Side-chain swaps in a nanobody against a DeoR-type helix-turn-helix protein

The starting design was a nanobody modelled with all three CDR loops against an HTH DeoR-type domain-containing protein from the DPANN group. Structures and binding outcomes here are computer predictions, judged from the modelled interface rather than measured. Numbering runs sequentially along each chain, not by an antibody scheme.

Target: MEYEEKLNERQQIALNYLSKHKKIKREEYAKMFKCSTKTAFNDLNDLVKKGVLNRMGKTGRYTYYTLKFNVQSNVQSNVQ

Starting nanobody: QVQLQESGGGLEQPGGSLRLSCATSGVLFVVLRMGWYRQAPGKQRELVATFYLGGRTNYADFVEGRFTISRDNAKNTVYLQMNGLRPEDTAVYYCHARVFLILPVRDADYWGQGTQVTVSS

Predicted structure:
């Protein structure tokens, strides 16, 4: 059995998007990939559980996701 | 884009302990897995232990519970605690990371330069 942690293609593209656009909402994710909002929720919250994204804002339509600090810059954690 | 720096190797007596450290540096990457390999003279490099994104770990059979891999809360330094050292553990130990690079989008493997572990016979 092969047990390798991987990011799916949607997640990979979303991380590239977030490097340029700071935040993404579940509905924007779903529109971008032409997937269900359930799929978008699962993909984004998997990244939160793995420590890649922060989930921000209030629940519902105000929820958005950003890259976690350690993903954006490991240099800060190593230099100080 | 990503640099790995090992430390903590050295000379030890049988039954002794060493702690290896591997620090990552760079920007805009996600560590998919990170761990340790070793290579003795005349032998192929072999896996020792891996820490995966999400927290799962894996150990080679020869570890026999003697080594423990761990990662700090910032997830940018990985350690290998080596207890019960034996002469056959003598090797160069290499830190390895498989990462997802965010810019440009691709997977990549990075290796440290290695740290020598010597256990006297």
């Amino acid at each position: 059995m092969e047990y390798e942690e991987k990011l799916n293609e949607r997640q990979q593209i979303a991380l590239n998007y977030l490097s340029k656009h700071k935040k993404i909402k579940r509905e924007e994710y779903a529109k971008m990939f032409k997937c269900s909002t359930k799929t978008a929720f699962n993909d984004l919250n998997d990244l939160v559980k793995k420590g890649v994204l922060n989930r921000m804002g209030k629940t519902g339509r105000y929820t958005y996701y950003t890259l976690k600090f350690n993903v954006q810059s490991n240099v800060q954690s190593n230099v100080q | 884009q990503v640099q790995l720096q090992e430390s903590g190797g050295g000379l030890e007596q049988p039954g002794g302990s060493l702690r290896l450290s591997c620090a990552t540096s760079g920007v805009l990457f996600v560590v998919l897995r990170m761990g340790w390999y070793r290579q003795a003279p005349g032998k192929q490099r072999e896996l020792v232990a891996t820490f995966y994104l999400g927290g799962r770990t894996n150990y080679a059979d020869f570890v026999e519970g003697r080594f423990t891999i761990s990662r700090d809360n910032a997830k940018n330094t990985v350690y290998l605690q080596m207890n019960g050292l034996r002469p056959e553990d003598t090797a160069v130990y290499y830190c390895h990371a498989r990462v997802f690079l965010i810019l440009p989008v691709r997977d990549a493997d990075y290796w440290g330069q290695g740290t020598q572990v010597t256990v006297s016979s």

CDR1 lay along the target's V52, V71 and N74, while CDR2 covered its N-terminal loop, Y3 to E5. CDR3 rested on the target's L7 and the helix bearing Q12, L15 and N16. Each variant was compared with the parent sequence, meaning the best design up to that point.

The first variant combined R33P, F100M and I102E. The binder's R33 had formed a salt bridge with target E4, F100 had nestled against target L7, Q12 and L15, and I102 had touched target L15 while hydrogen bonding through its backbone to target N16. It scored below the parent sequence and had no reliable pose. Losing a charge pair and putting a carboxylate beside a leucine were both plausible costs.

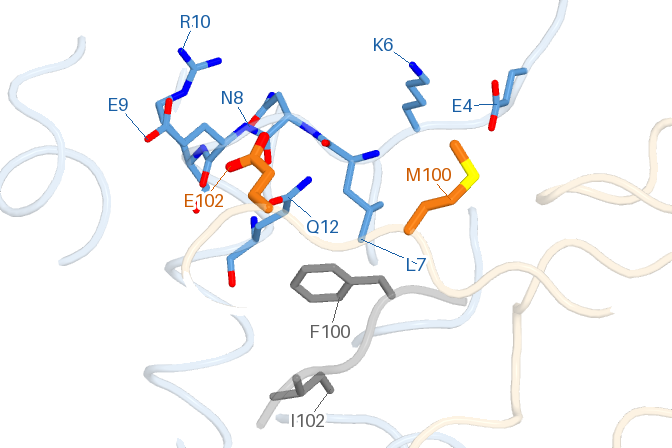
F100M and I102E laid onto the earlier pose near target L7 and Q12, with old side chains gray, new ones orange and target residues blue. Throughout, dashed lines are the polar contacts of just the one model drawn; a bond that most other predictions lack is treated as absent in the text.

Next came V30Y, R56F and F100T. The binder's V30 had sat against target V52 and V71, R56 against target Y3, and F100 in its patch around target L7. The combination was predicted to be harmful, and its placement was uncertain. Tyrosine may have crowded the valines, or threonine may have been too small to replace a ring.

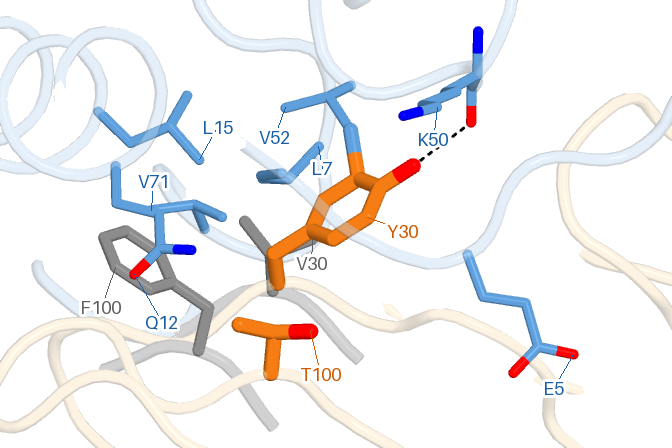
V30Y and F100T with target L7, Q12, L15, V52 and V71.

Y52V and I102Y replaced the binder's tyrosine on target Y3 and E4 and its isoleucine on target L15. The pair scored below the parent sequence. No dependable pose emerged, though a ring at 102 may have been too bulky beside the helix.

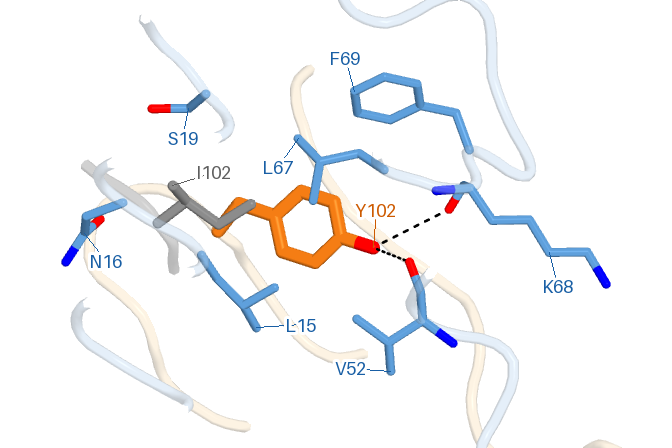
I102Y with target L15, N16 and S19.

In CDR1, G26L and F29Q changed a glycine that shared a backbone hydrogen bond with target N74 and a phenylalanine that grazed target V71 and N74. These swaps were predicted to be harmful, leaving the docking unresolved. Glycine allows backbone angles that leucine resists, so the loop's shape may have suffered.

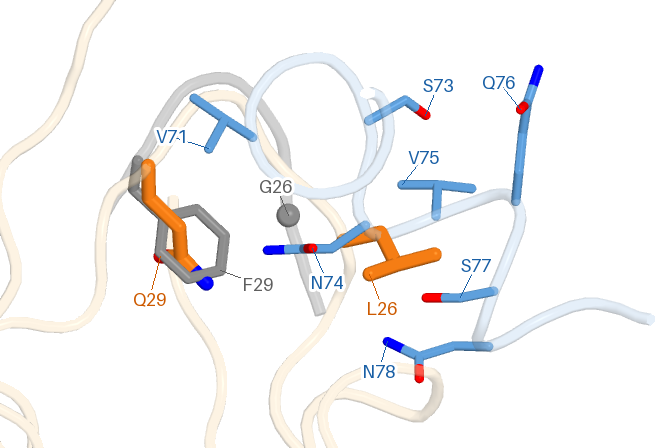
G26L and F29Q laid onto the earlier pose near target V71 and N74.

Y52N and L53Q put amides where the binder had leaned on target Y3 and E4 through Y52, and on target E5 and K50 through L53. The variant scored below its parent, without a credible pose. Leucine can lie along the carbon stems of charged residues, which glutamine probably did less well.

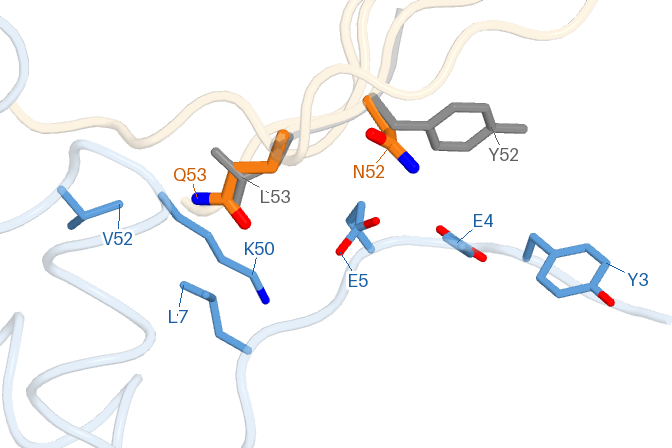
L53Q and Y52N laid onto the earlier pose near target Y3, E4, E5 and K50.

Another variant carried Y52F, G54S and V105E. The binder's Y52 had covered target Y3 and E4, G54 had made no lasting contact, and V105 had rested on target N16. It scored above the parent sequence and replaced it. F52 now lay against target E5, S54 hydrogen bonded to that same glutamate, and E105 hydrogen bonded to target N16. The added polar bonds probably helped, although the binder's D107 now sat near the like-charged target E4.

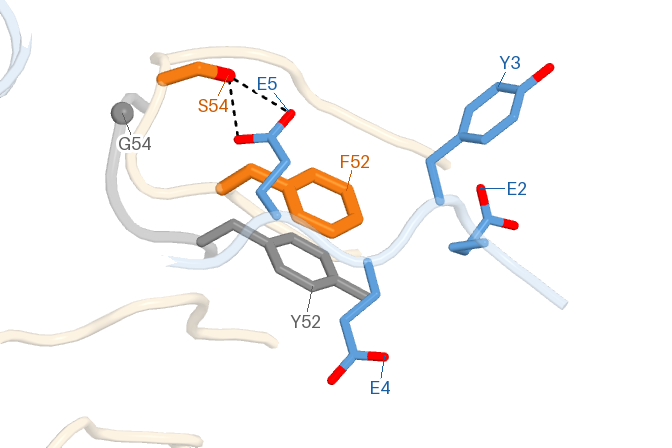
Y52F and G54S with target Y3, E4 and E5.

E105V and D107H then removed the binder's glutamate bonded to target N16 and its aspartate near target E4. This scored far below the new parent sequence, with no trustworthy pose. The lost hydrogen bond may have mattered in this loop, but the contacts did not explain so large a drop.

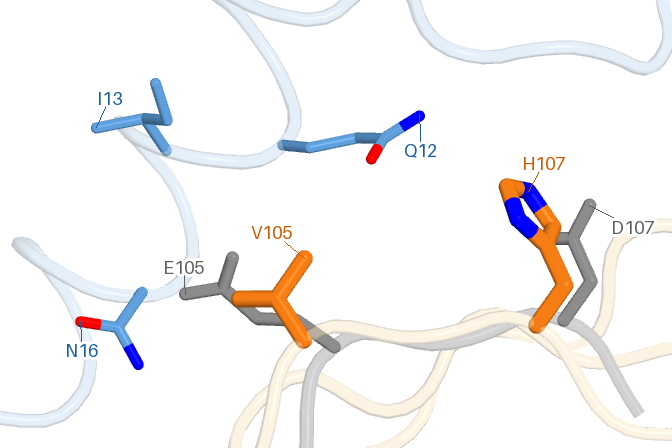
E105V and D107H with target Q12, I13 and N16.

L28F and L103W enlarged two binder leucines. L28 had made a backbone hydrogen bond with target V71, and L103 had brushed target N16, S19 and K20. The pair was predicted to be very harmful and could not be placed reliably. One or both rings may have lacked room.

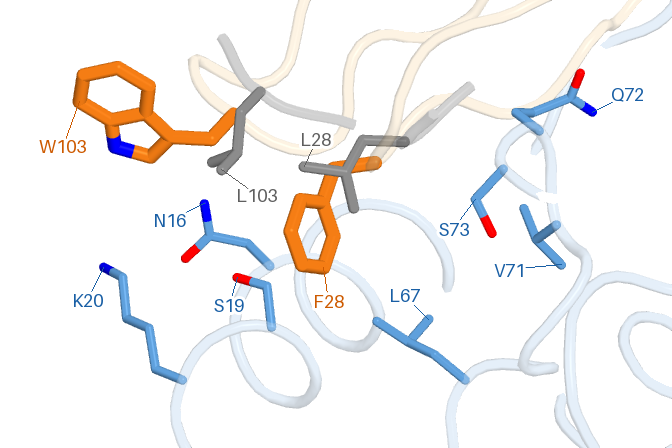
L28F and L103W with target N16, S19, K20 and V71.

V27M, F29V and F52G came together. The binder's V27 had skimmed target Q72 and N74, F29 had skimmed target V71, and F52 had pressed on target E5. The set was predicted to be harmless, but the parent sequence was kept. All three new residues made only faint contact, and the binder's D107 no longer sat close to target E4. Either the ring at 52 was dispensable or reduced repulsion offset its loss.

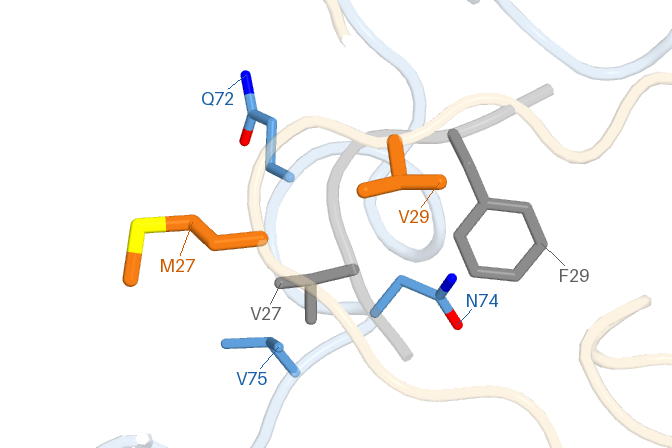
V27M and F29V with target Q72, N74 and V75.

In CDR3, P104S and D107H replaced a proline with no stable target contact and the aspartate near target E4. The variant scored far above the parent sequence and took its place. S104 stayed clear of the target and H107 only grazed target Q12, but the binder's L103 gained a backbone hydrogen bond to target N16, and E105 reached target I13. Removing proline may have let the loop settle while histidine relieved repulsion. Since D107H had also appeared in a much poorer variant, its context evidently mattered.

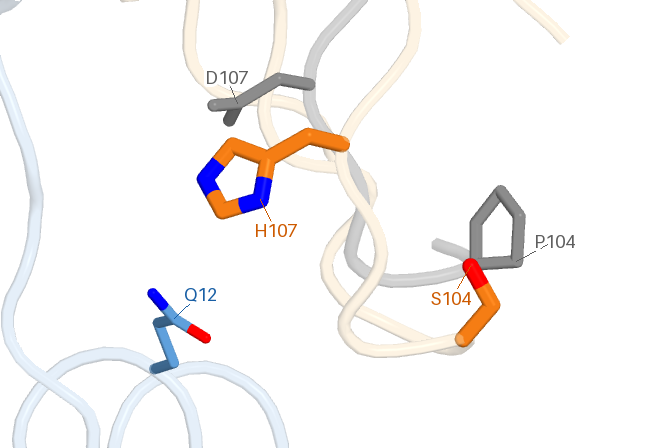
D107H and P104S with target Q12.

F29E and E105V followed. By then the binder's F29 lay on target N74, while E105 touched target I13 and hydrogen bonded to target N16. The pair was predicted to be helpful and became the parent sequence. E29 just reached target V71, V105 sat on target Q12 and N16, and the binder's G26 lost its bond to target N74. These contacts did not readily explain the gain. V105 and H107 had scored poorly together before, so S104 or E29 probably changed what the design could accommodate.

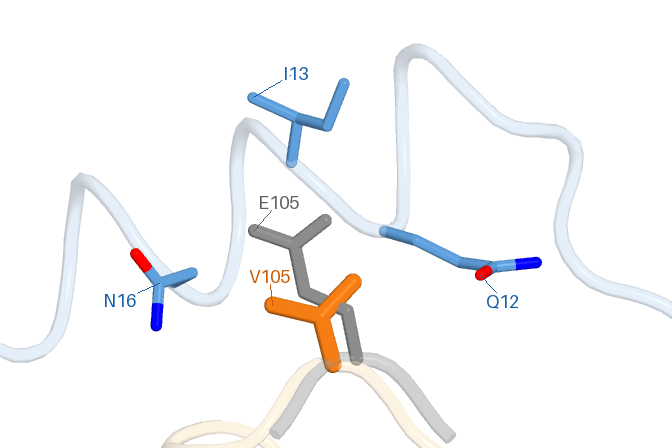
E105V with target Q12, I13 and N16.

R33Y, F100M and L103K altered the binder's salt bridge to target E4, its ring on target L7, Q12 and L15, and the leucine whose backbone bonded to target N16. The result fell far below the parent sequence and had no convincing pose. As in the first variant, the charge pair and ring went together, so neither could be singled out.

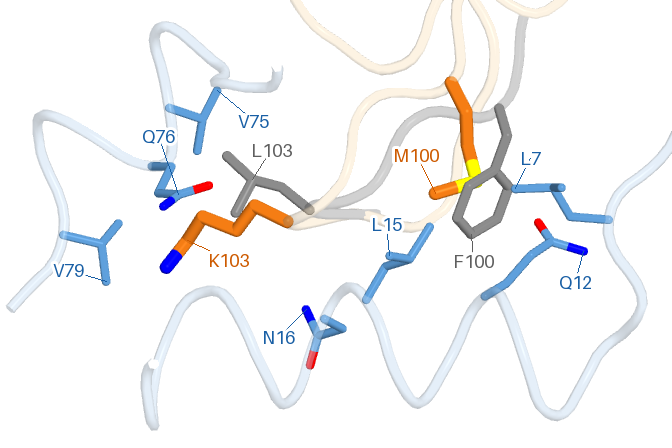
F100M and L103K with target L7, Q12, L15 and N16.

The next swaps were L32N, L53F and S54D. The binder's L32 had touched target L7, L53 had fitted among target E5, K50 and V52, and S54 had hydrogen bonded to target E5. They were predicted to be very harmful, and the docking became uncertain. Aspartate beside a glutamate likely brought repulsion, and either leucine swap could have spoiled the packing.

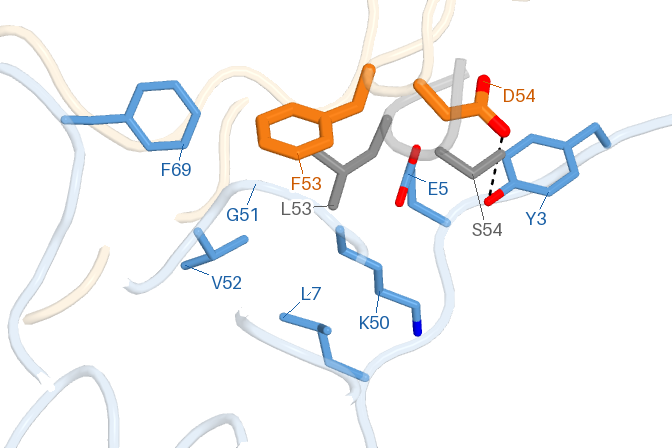
L53F and S54D with target E5, K50 and V52.

S54G and R98L removed the binder's serine bonded to target E5 and an arginine that by now hardly touched target E4. The variant scored below the parent sequence. Neither new residue held a contact, and the pose shifted. The binder's L28 met target Q72, but R33 lost its salt bridge and L53 left target E5. The serine may have helped hold this region in register.

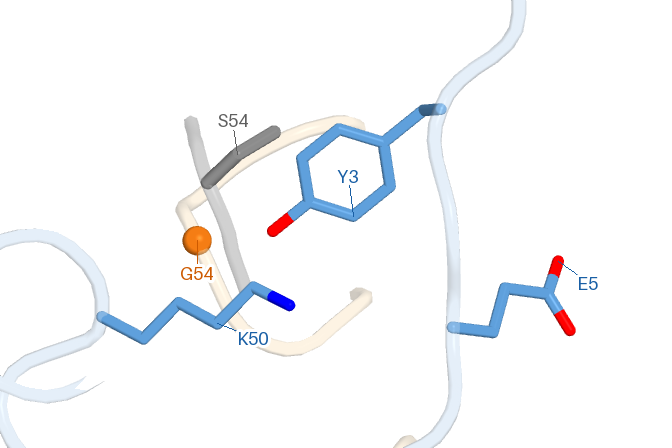
S54G with target Y3, E5 and K50.

N58V and I102F changed the binder's light contact with target M1 and its isoleucine at target L15 and N16. This variant scored far below its parent. V58 had no lasting partner, while F102 kept the old contacts and added target S19 and L67 in a shifted pose. The ring may have displaced the binder, a reminder that extra contact need not mean a better fit.

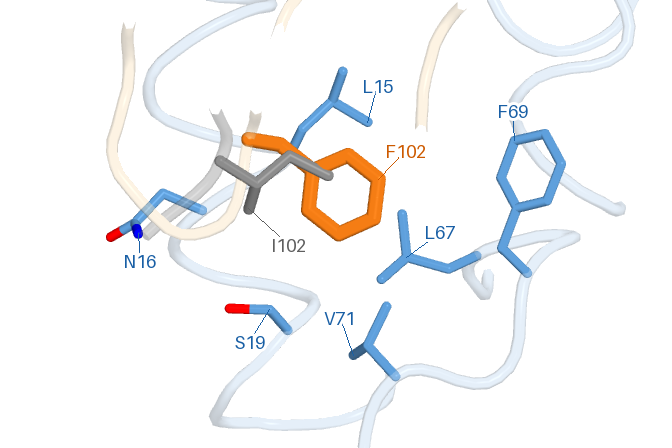
I102F with target L15, N16, S19 and L67.

N58K and H107N replaced binder residues that had grazed target M1 and Q12, respectively. The pair was predicted to be harmful. K58 only brushed target E2, N107 had no steady partner, and the binder's L53 slipped off target E5. The added positive charge apparently found no salt bridge to compensate.

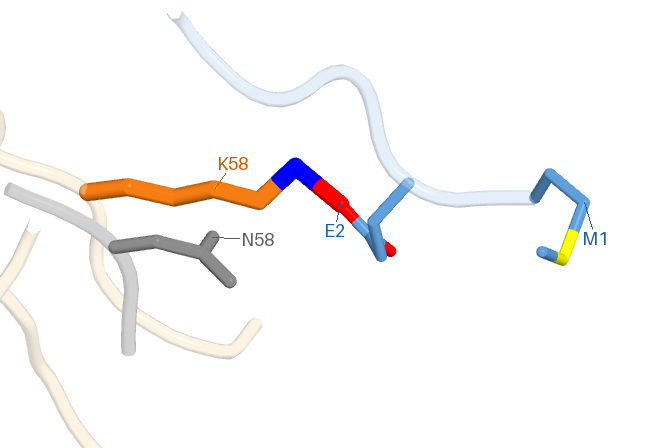
N58K with target M1 and E2.

R98F and V105L enlarged the binder's nonpolar surface where R98 had skimmed target E4 and V105 had rested on target Q12 and N16. The variant scored about level with the parent sequence, which was retained. F98 lay on target E4 and K6, L105 kept valine's partners, and the binder's L32 reached target K6. However, L53 lost target E5 and F100 lost target L7, so gains and losses seemed to cancel.

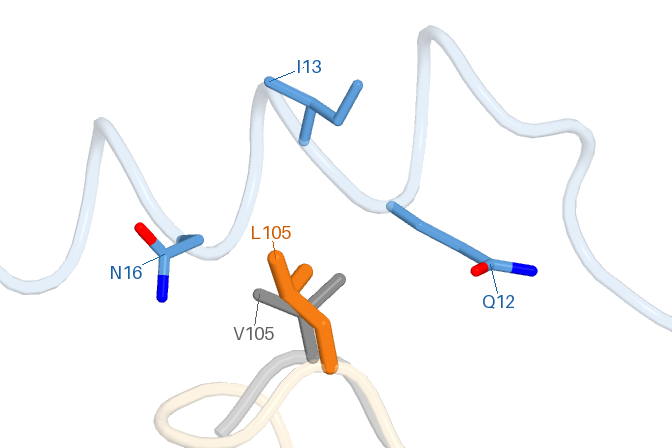
V105L with target Q12, I13 and N16.

The best design overall carried F29E, Y52F, G54S, P104S and D107H, with position 105 back at valine. It scored far above the start, and its interface was confidently predicted.

Final nanobody: QVQLQESGGGLEQPGGSLRLSCATSGVLEVVLRMGWYRQAPGKQRELVATFFLSGRTNYADFVEGRFTISRDNAKNTVYLQMNGLRPEDTAVYYCHARVFLILSVRHADYWGQGTQVTVSS

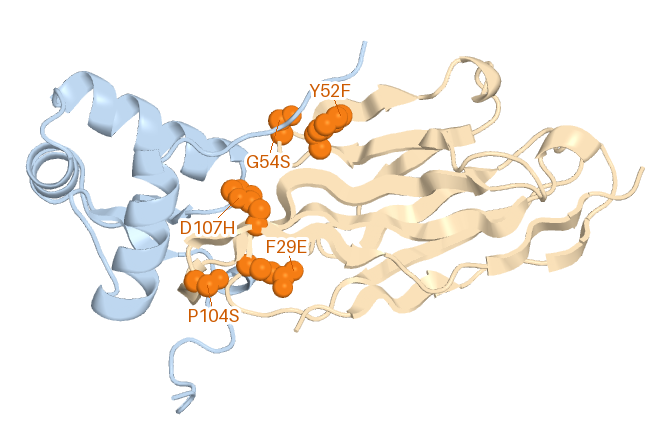
The final complex, with the target pale blue, the binder pale orange and side chains that differ from the start as orange spheres.

Although no swap was tested alone, the predictions favored a binder that met the target's acidic N-terminal loop with a positive charge at 33 for E4 and a small hydrogen-bond donor at 54 for E5. They favored compact aliphatic side chains at binder positions 30, 32 and 53 against target V52, L7 and K50. On the target's helix, they favored phenylalanine at 100 over Q12 and L15, isoleucine at 102, and valine or leucine at 105, in a loop with serine rather than proline at 104. Backbone hydrogen bonds, from binder 102 and 103 to target N16 and from binder 28 to target V71, completed the core. The predictions argued for avoiding acidic side chains beside target E4 and E5, and bulky rings at binder positions 28, 30, 53, 102 and 103.